Client: What surface of the target does this nanobody cover?

Consultant: It covers a short helix and the following loop, near the C-terminal end of a Desulfosarcina protein containing a dinitrogenase iron-molybdenum cofactor biosynthesis domain. None of these binders has been made or tested; structures and binding effects alike are computed.

Client: The target sequence is: MTKIAIPTFRKRVSPVFDTCKHMLVINCKNGSEVGRESIFLDNMTLNERCRIIENLGVTVIICGGISEAFGKILKCVKIELTNGIAGEVEDVLSAYLDGCLDTPKFYMPGFNPNGERK

The starting nanobody is: QVQLVESGGGSVQAGGSLRLSCAASGSTLSSYLNAWFRQAPGKGREGVAVIGKLTYYTDAVKGRFTISQDNAKNTLYLQMNSLKPEDTAMYYCAARELGYRGGNPFDPESYDYWGQGTQVTVSS

The predicted pose of the binder on its target:
């Protein structure tokens, strides 16, 4: 079972993870969604956000912008992080499950797909 | 294991249309990520369109080609409109199992199952 976290703003991937208020957590089994829950993150520090993510058993994060500091914190808990993603949450999730998230239609403006961007 | 057989290729004048079909057997297409690739003379095999939960297109064909799938007939389609001489190629259908997490979906190396191909020739 894979748990995926997506920071959200309304129906889109949040442009900023560090300060977003909402995060969607999706439970997937055998390539299919089997459940989801919304997590409210308002007024949480980066360490508190990381702690919640770890306690929920999240193993994958798909997000837009994220600070270098928060990225390093999340790396320490062995989460697969995909950043620089933009789009409607449902489309982003569908593309992830297709194995097609790494396509230009989901890149934030200025994103470099080689993963070397700060 | 899925087996794939393309049909519907042929010759057409520029501006014309063709519809390619790919009949699948041995497994249902709904268990796969399914794609059309093409190979022009002297070039490498390149992706055209992919269908899973969503559809995905290369810039060269976006707006002109439509990938679709009829799960009841276990058949993948490529509707090609506004054809150009540059679309002349051998067209292949391909499939890979859903849940694969590596590689560009337009990279032929990421696909396990292939048809024999059908030729499309667009004359000016």

How do they meet?

Consultant: Numbering runs sequentially along each chain, without an antibody scheme. In CDR2, binder Lys53, Leu54 and Tyr56 lie along the helix and converge on target Asp98, which CDR1's Leu33 also touches. In CDR3, binder Arg96 and Pro105 meet the loop, while Arg101 rests against target Tyr96. Substitutions always refer to the binder.

Client: Do Gly52→Leu, Tyr56→Arg and Pro105→Ala together improve binding?

Consultant: No, predicted binding is far worse. Binder Tyr56 normally lies against target Ala95, Asp98 and Cys100 and hydrogen-bonds to Asp98, while binder Pro105 covers target Cys100 and Thr103. Losing both rings may undo that fit, but the variant cannot be placed reliably, and no single substitution can be blamed.

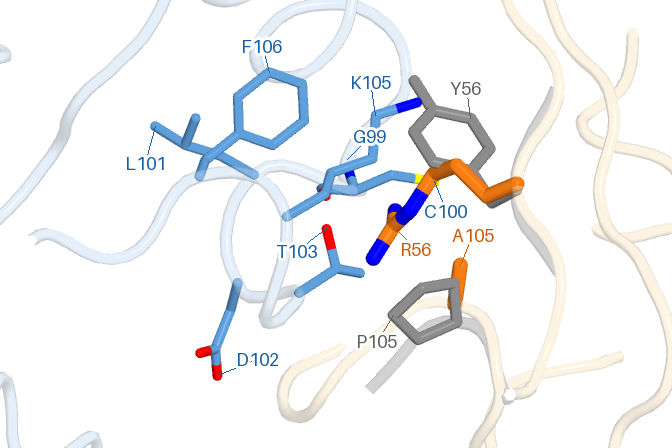
Tyr56→Arg and Pro105→Ala laid onto the earlier pose near target Cys100, Thr103 and Lys105, with old side chains gray, new ones orange and target residues blue. Each close-up shows one of several predicted models, with close polar atoms joined by dashes; only those that persist from model to model count as bonds in the text.

Client: Would the Arg96→Ser variant bind more weakly or more strongly than the starting design?

Consultant: Much more weakly, the predictions say. Binder Arg96 hydrogen-bonds to the backbone of target Gly99. Serine is probably too short to reach it, and no dependable binding arrangement emerges.

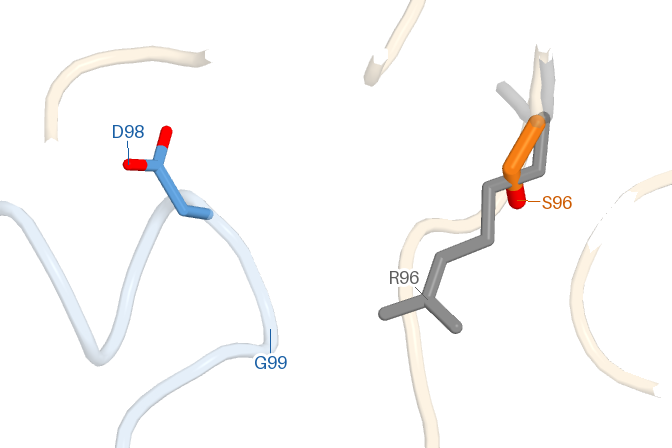
Arg96→Ser laid onto the earlier pose beside target Asp98 and Gly99.

Client: Suppose I claim Leu33→Phe makes a better binder. Do you agree?

Consultant: I disagree; it is predicted to bind far worse. Binder Leu33 fits against target Asp98 and Cys100. With phenylalanine the complex becomes uncertain, suggesting too little room for a rigid aromatic ring.

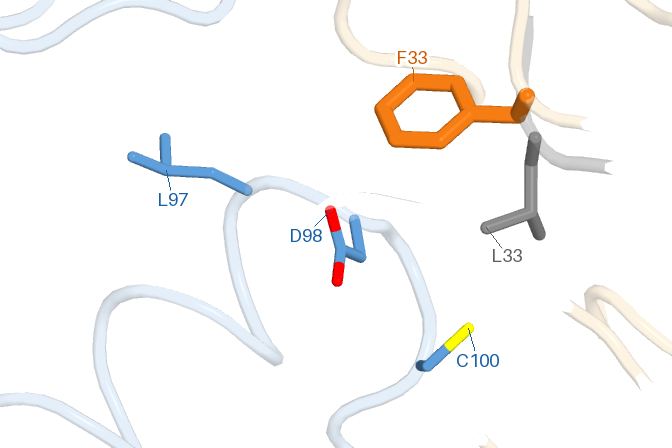
Leu33→Phe beside target Leu97, Asp98 and Cys100.

Client: Is binding worse or better with Val50→Ile, Gly52→Tyr and Leu54→Gln?

Consultant: Far worse, as modelled. Binder position 50 still only grazes target Cys100, and the new tyrosine meets target Asp98. Glutamine hydrogen-bonds to target Lys105 and the Asp91 backbone but gives up leucine's packing on Ser94 and Ala95. Binder Lys53 also leaves target Ser94 and Leu97. The added polar contacts apparently cannot replace a close fit along the helix.

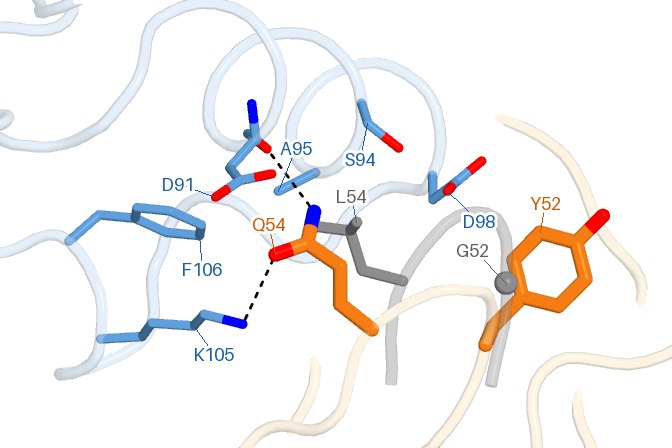
Leu54→Gln and Gly52→Tyr near target Asp91, Ser94, Asp98 and Lys105.

Client: How does Leu54→Phe change binding?

Consultant: It sharply erodes predicted binding. Leucine nestles against target Asp91, Ser94 and Ala95, whereas this variant finds no convincing placement. Both side chains are hydrophobic, so size or shape probably matters here.

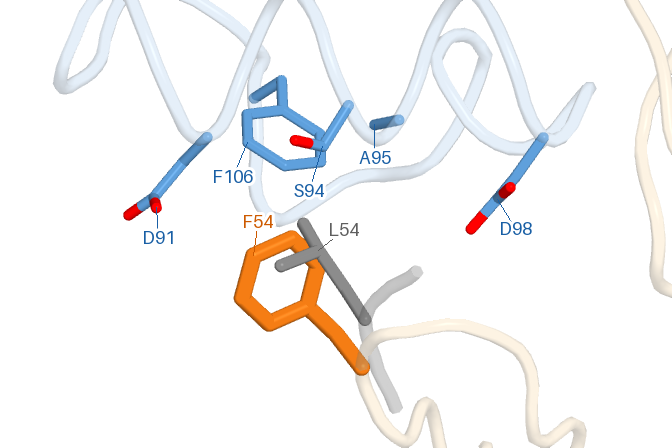
Leu54→Phe beside target Asp91, Ser94 and Ala95.

Client: Does Arg101→Gly make the nanobody bind better?

Consultant: Yes, predicted binding goes up, and this becomes the best design so far. Where arginine leans on target Tyr96, glycine makes backbone-to-backbone hydrogen bonds with target Tyr96, Cys100 and Leu101. Binder Gly99 also gains a backbone bond with target Gly99, and binder Tyr100 reaches target Thr2 and Cys28. Removing the side chain probably lets CDR3 bend and settle closer.

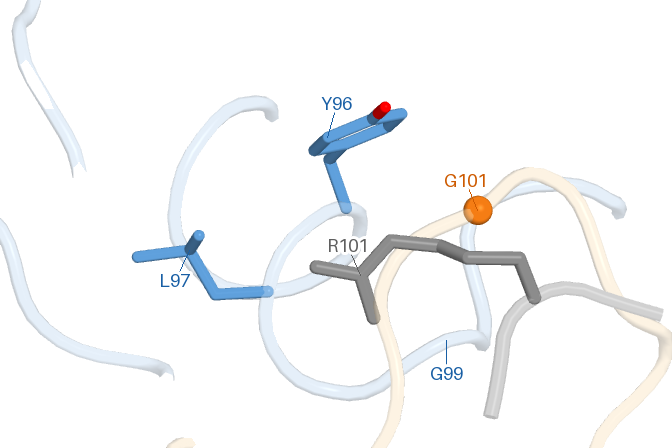
Arg101→Gly beside target Tyr96, Leu97 and Gly99.

Client: With Gly101 carried forward, would Tyr32→Leu, Lys53→Arg and Gly103→Phe weaken or strengthen binding?

Consultant: They are expected to weaken it greatly. Binder position 32 has no lasting contact either way. Arginine adds a salt bridge to target Asp98 and a hydrogen bond to the Gly31 backbone. Binder Gly103 bonds to the backbones of target Gly99 and Asp102, and phenylalanine keeps only the second bond. Bulk there may outweigh arginine's new contacts.

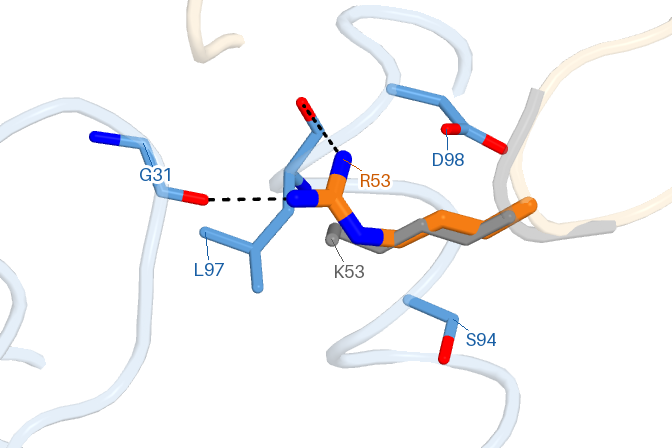
Lys53→Arg near target Gly31, Ser94, Leu97 and Asp98.

Client: Lys53→Arg, Tyr56→Phe and Tyr100→Pro beat the best design so far: agree or disagree?

Consultant: Disagree; predicted binding is about equal, so they are not kept. Arginine again forms a salt bridge with target Asp98, while phenylalanine loses tyrosine's hydrogen bond to it. Proline holds target Tyr96 and Leu97 but releases Thr2, Cys28 and Gly31. Gains and losses may cancel.

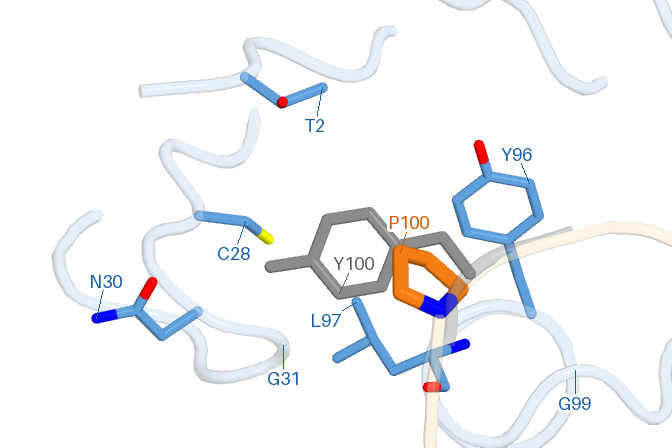
Tyr100→Pro near target Thr2, Cys28, Tyr96 and Leu97.

Client: Is binding worse or better with Leu54→Ile, Gly99→Leu and Gly101→Phe?

Consultant: Far worse, by prediction. Isoleucine loses leucine's contact with target Ala95. Both replaced glycines lose their backbone hydrogen bonds, with binder Leu99 merely brushing the target and Phe101 finding no steady partner. The larger side chains plausibly hold CDR3 away.

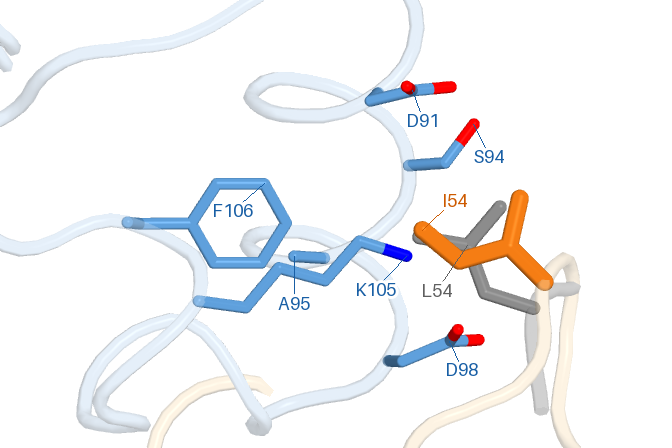
Leu54→Ile beside target Asp91, Ser94 and Ala95.

Client: Briefly, what does Gly103→Phe do by itself?

Consultant: It cuts predicted binding severely. Phenylalanine rests on target Gly99 and keeps the backbone bond there, but the bond to target Asp102 disappears. Both variants carrying it lose one of glycine's two bonds, which suggests the loop cannot hold both with a bulky residue here.

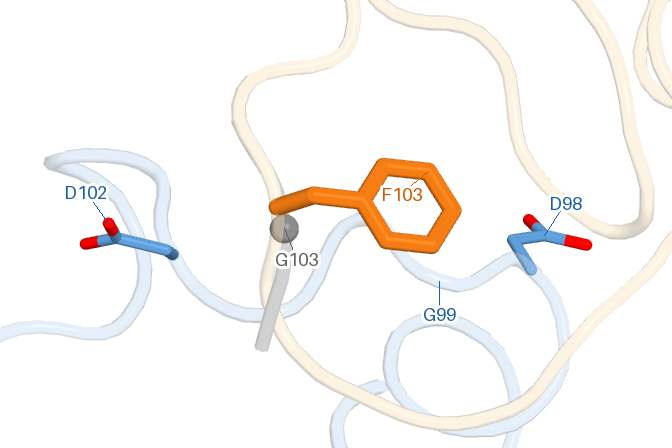
Gly103→Phe beside target Asp98, Gly99 and Asp102.

Client: Do Gly99→Glu, Tyr100→Asn and Pro105→Glu improve binding?

Consultant: No, it is predicted to be far worse. The original residues supply a backbone bond to target Gly99, broad packing around Tyr96 and Leu97, and cover for Cys100 and Thr103. The variant has no trustworthy placement. Lost packing could contribute, as could two new negative charges near target Asp98 and Asp102.

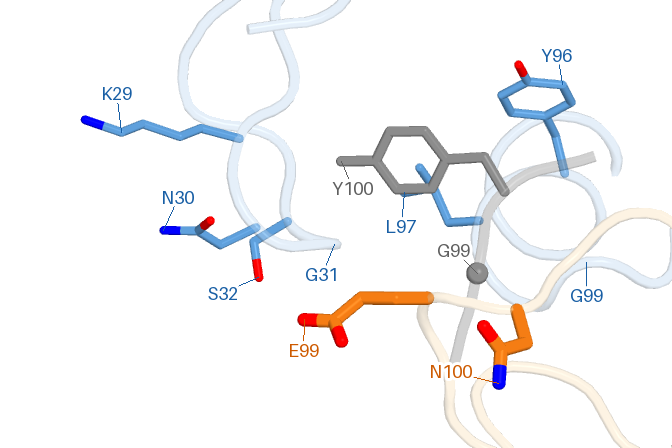
Tyr100→Asn and Gly99→Glu laid onto the earlier pose near target Gly31, Tyr96, Leu97 and Gly99.

Client: Would a variant with Leu33→Gln, Tyr56→Ile and Gly99→Glu be weaker or stronger?

Consultant: Much weaker, as computed. It alters two residues that flank target Asp98 and Cys100, removes tyrosine's hydrogen bond, and puts an acidic side chain where the backbones meet. Its position on the target is unresolved, so the damage cannot be apportioned.

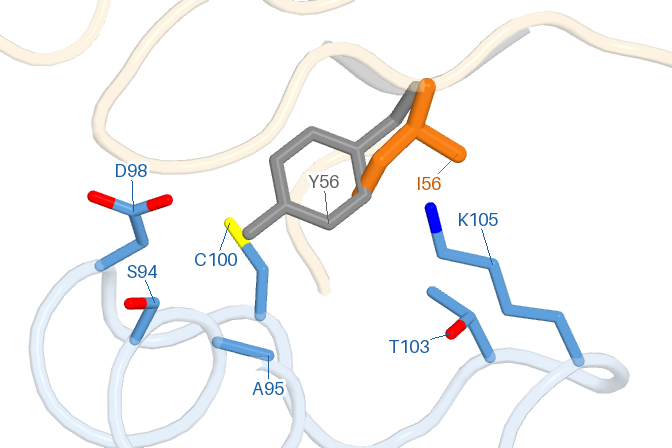
Tyr56→Ile laid onto the earlier pose near target Ala95, Asp98, Cys100 and Lys105.

Client: Say Tyr56→Phe alone makes a better binder. Would you agree?

Consultant: No, modelled binding is far worse. The ring keeps target Cys100 and Lys105 and gains Phe106, but loses Ala95 and Asp98, including the hydrogen bond. Neighbouring binder residues lose some helix contacts too. The hydroxyl may help seat CDR2, although the earlier, roughly equal variant containing this substitution suggests its cost depends on context.

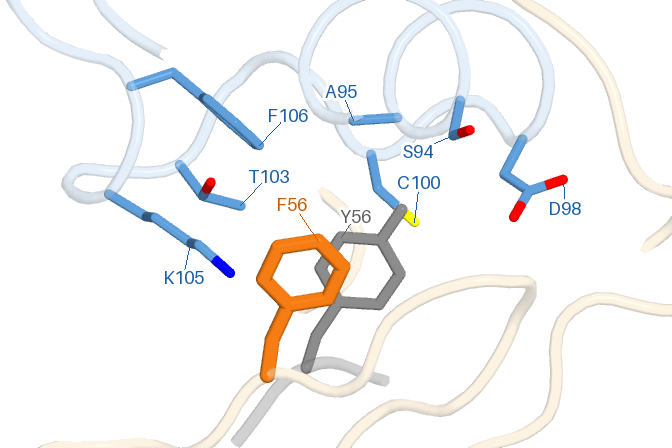
Tyr56→Phe among target Ala95, Asp98, Cys100 and Phe106.

Client: Is binding worse or better with Gly52→Leu, Leu54→Lys and Gly102→Gln?

Consultant: Far worse, in the prediction. Binder Gly52 skims target Asp98, and binder Gly102 skims target Leu101 and Asp102, so added side chains might crowd them. Lysine also puts a charge where leucine fits the helix. With no reliable complex, these remain guesses.

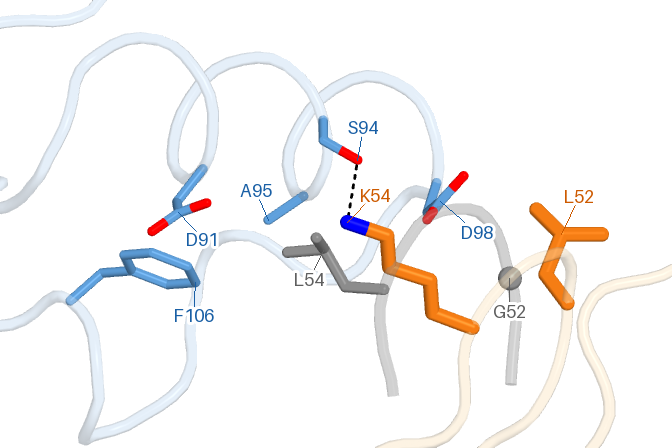
Leu54→Lys and Gly52→Leu near target Asp91, Ser94, Ala95 and Asp98.

Client: How do Lys53→Tyr, Arg96→Gln and Tyr100→Phe change binding?

Consultant: They greatly reduce predicted binding. The nanobody sits differently, with its position 53 leaving the helix for target Val25, Arg36, Glu37 and Ile39. Binder positions 96 and 100 lose all steady contacts, including hydrogen bonds to the backbones of target Gly99 and Gly31. The original site seems to have lost too many anchors.

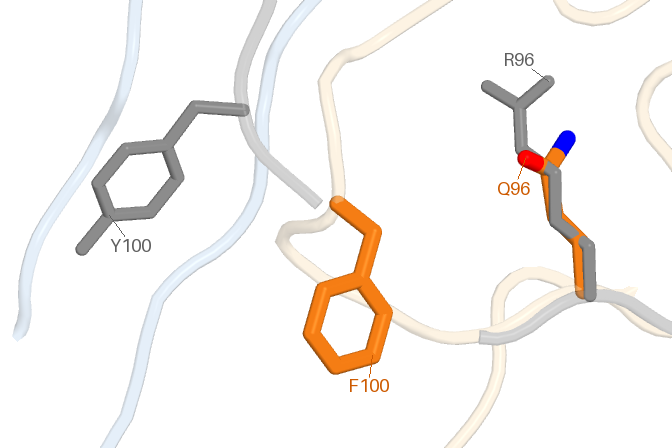
Tyr100→Phe and Arg96→Gln, with the old binder laid onto the new pose and no target residue near enough to draw.

Client: Do Gly52→Ser, Gly101→Arg and Gly102→Arg make it bind better?

Consultant: No, it is expected to bind worse. Serine hydrogen-bonds to target Asp98, and binder Arg101 forms a salt bridge with target Glu80, while binder Arg102 holds nothing steadily. The backbone bonds of binder Gly101 vanish, consistent with their being worth more than these new contacts.

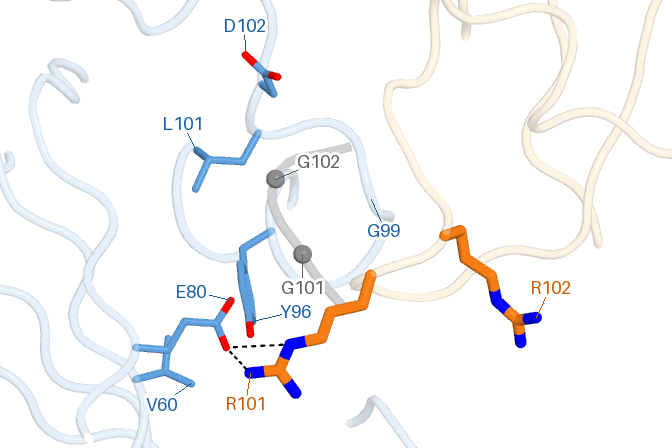
Gly101→Arg and Gly102→Arg near target Glu80, Tyr96, Leu101 and Asp102.

Client: Would Lys53→Tyr, Gly99→Tyr and Gly101→Phe give weaker or stronger binding?

Consultant: Far weaker, according to the predictions. Binder Tyr53 preserves lysine's helix contacts, and Tyr99 reaches target Asn30 and Gly31. However, binder positions 99 and 101 lose their backbone bonds, and Gly103 loses one too. Crowding in CDR3 is again the likely cause.

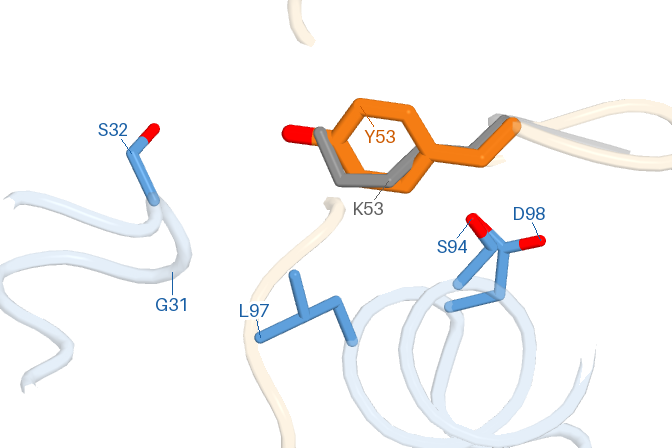
Lys53→Tyr beside target Ser94, Leu97 and Asp98.

Client: Leu33→Val, Leu98→Arg and Tyr100→Pro beat the best design so far: agree or disagree?

Consultant: Agree; predicted binding is better, and all three are kept. Binder Leu98 has no steady contact, whereas arginine there forms a salt bridge with target Asp98, whose backbone also gains a hydrogen bond from binder Arg96. Valine retains target Asp98 but not Cys100, and proline covers target Gly31, Tyr96 and Leu97. CDR2 gives up some helix contacts. The charge pairing is a plausible reason for the gain, perhaps helped by proline stiffening the loop, but no variant isolates either.

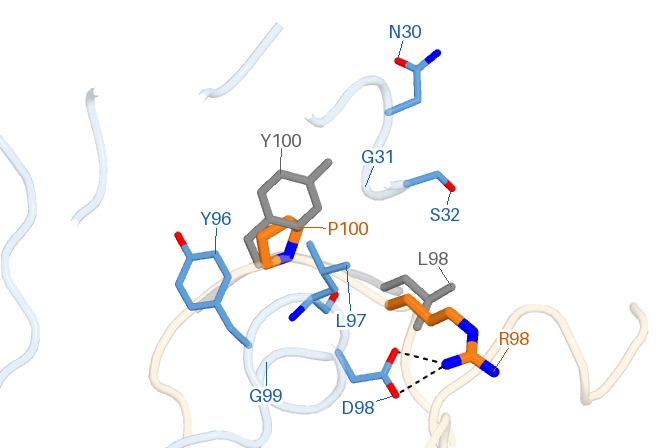
Tyr100→Pro and Leu98→Arg near target Gly31, Tyr96, Leu97 and Asp98.

Client: Which design comes out best overall?

Consultant: The one carrying Leu33→Val, Leu98→Arg, Tyr100→Pro and Arg101→Gly. It is predicted to bind better than the start, with a confidently modelled interface. Its sequence is: QVQLVESGGGSVQAGGSLRLSCAASGSTLSSYVNAWFRQAPGKGREGVAVIGKLTYYTDAVKGRFTISQDNAKNTLYLQMNSLKPEDTAMYYCAARERGPGGGNPFDPESYDYWGQGTQVTVSS

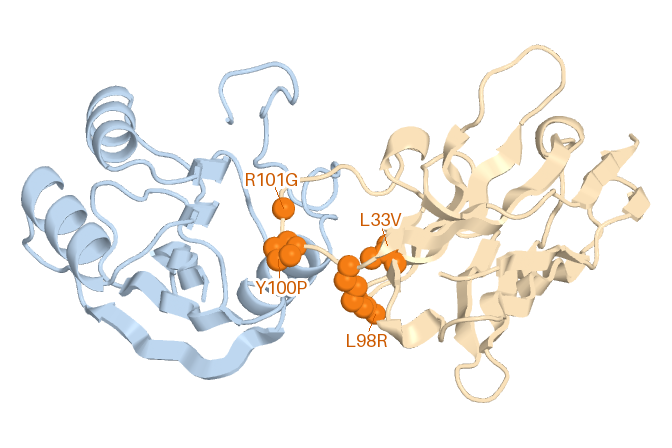
The final complex, with the target pale blue, the binder pale orange and side chains that differ from the start as orange spheres.

Client: What does this target want from a binder?

Consultant: The predictions favor a CDR3 that lies backbone to backbone against the target from Tyr96 to Asp102, with glycines at binder positions 99, 101 and 103. They also favor surrounding target Asp98: binder Arg96 bonds to its backbone, Lys53 lies against it, and Arg98, as part of a combination, pairs with its charge.

For packing, they favor binder Leu54 on the helix, Tyr56 and Pro105 by target Cys100, a modest aliphatic residue at binder position 33, and tyrosine or, in suitable company, proline at 100. They disfavor phenylalanine at 33 or 54, shortening Arg96, and bulky or charged replacements for those CDR3 glycines. An extra side-chain contact seems a poor trade if it keeps the two backbones apart.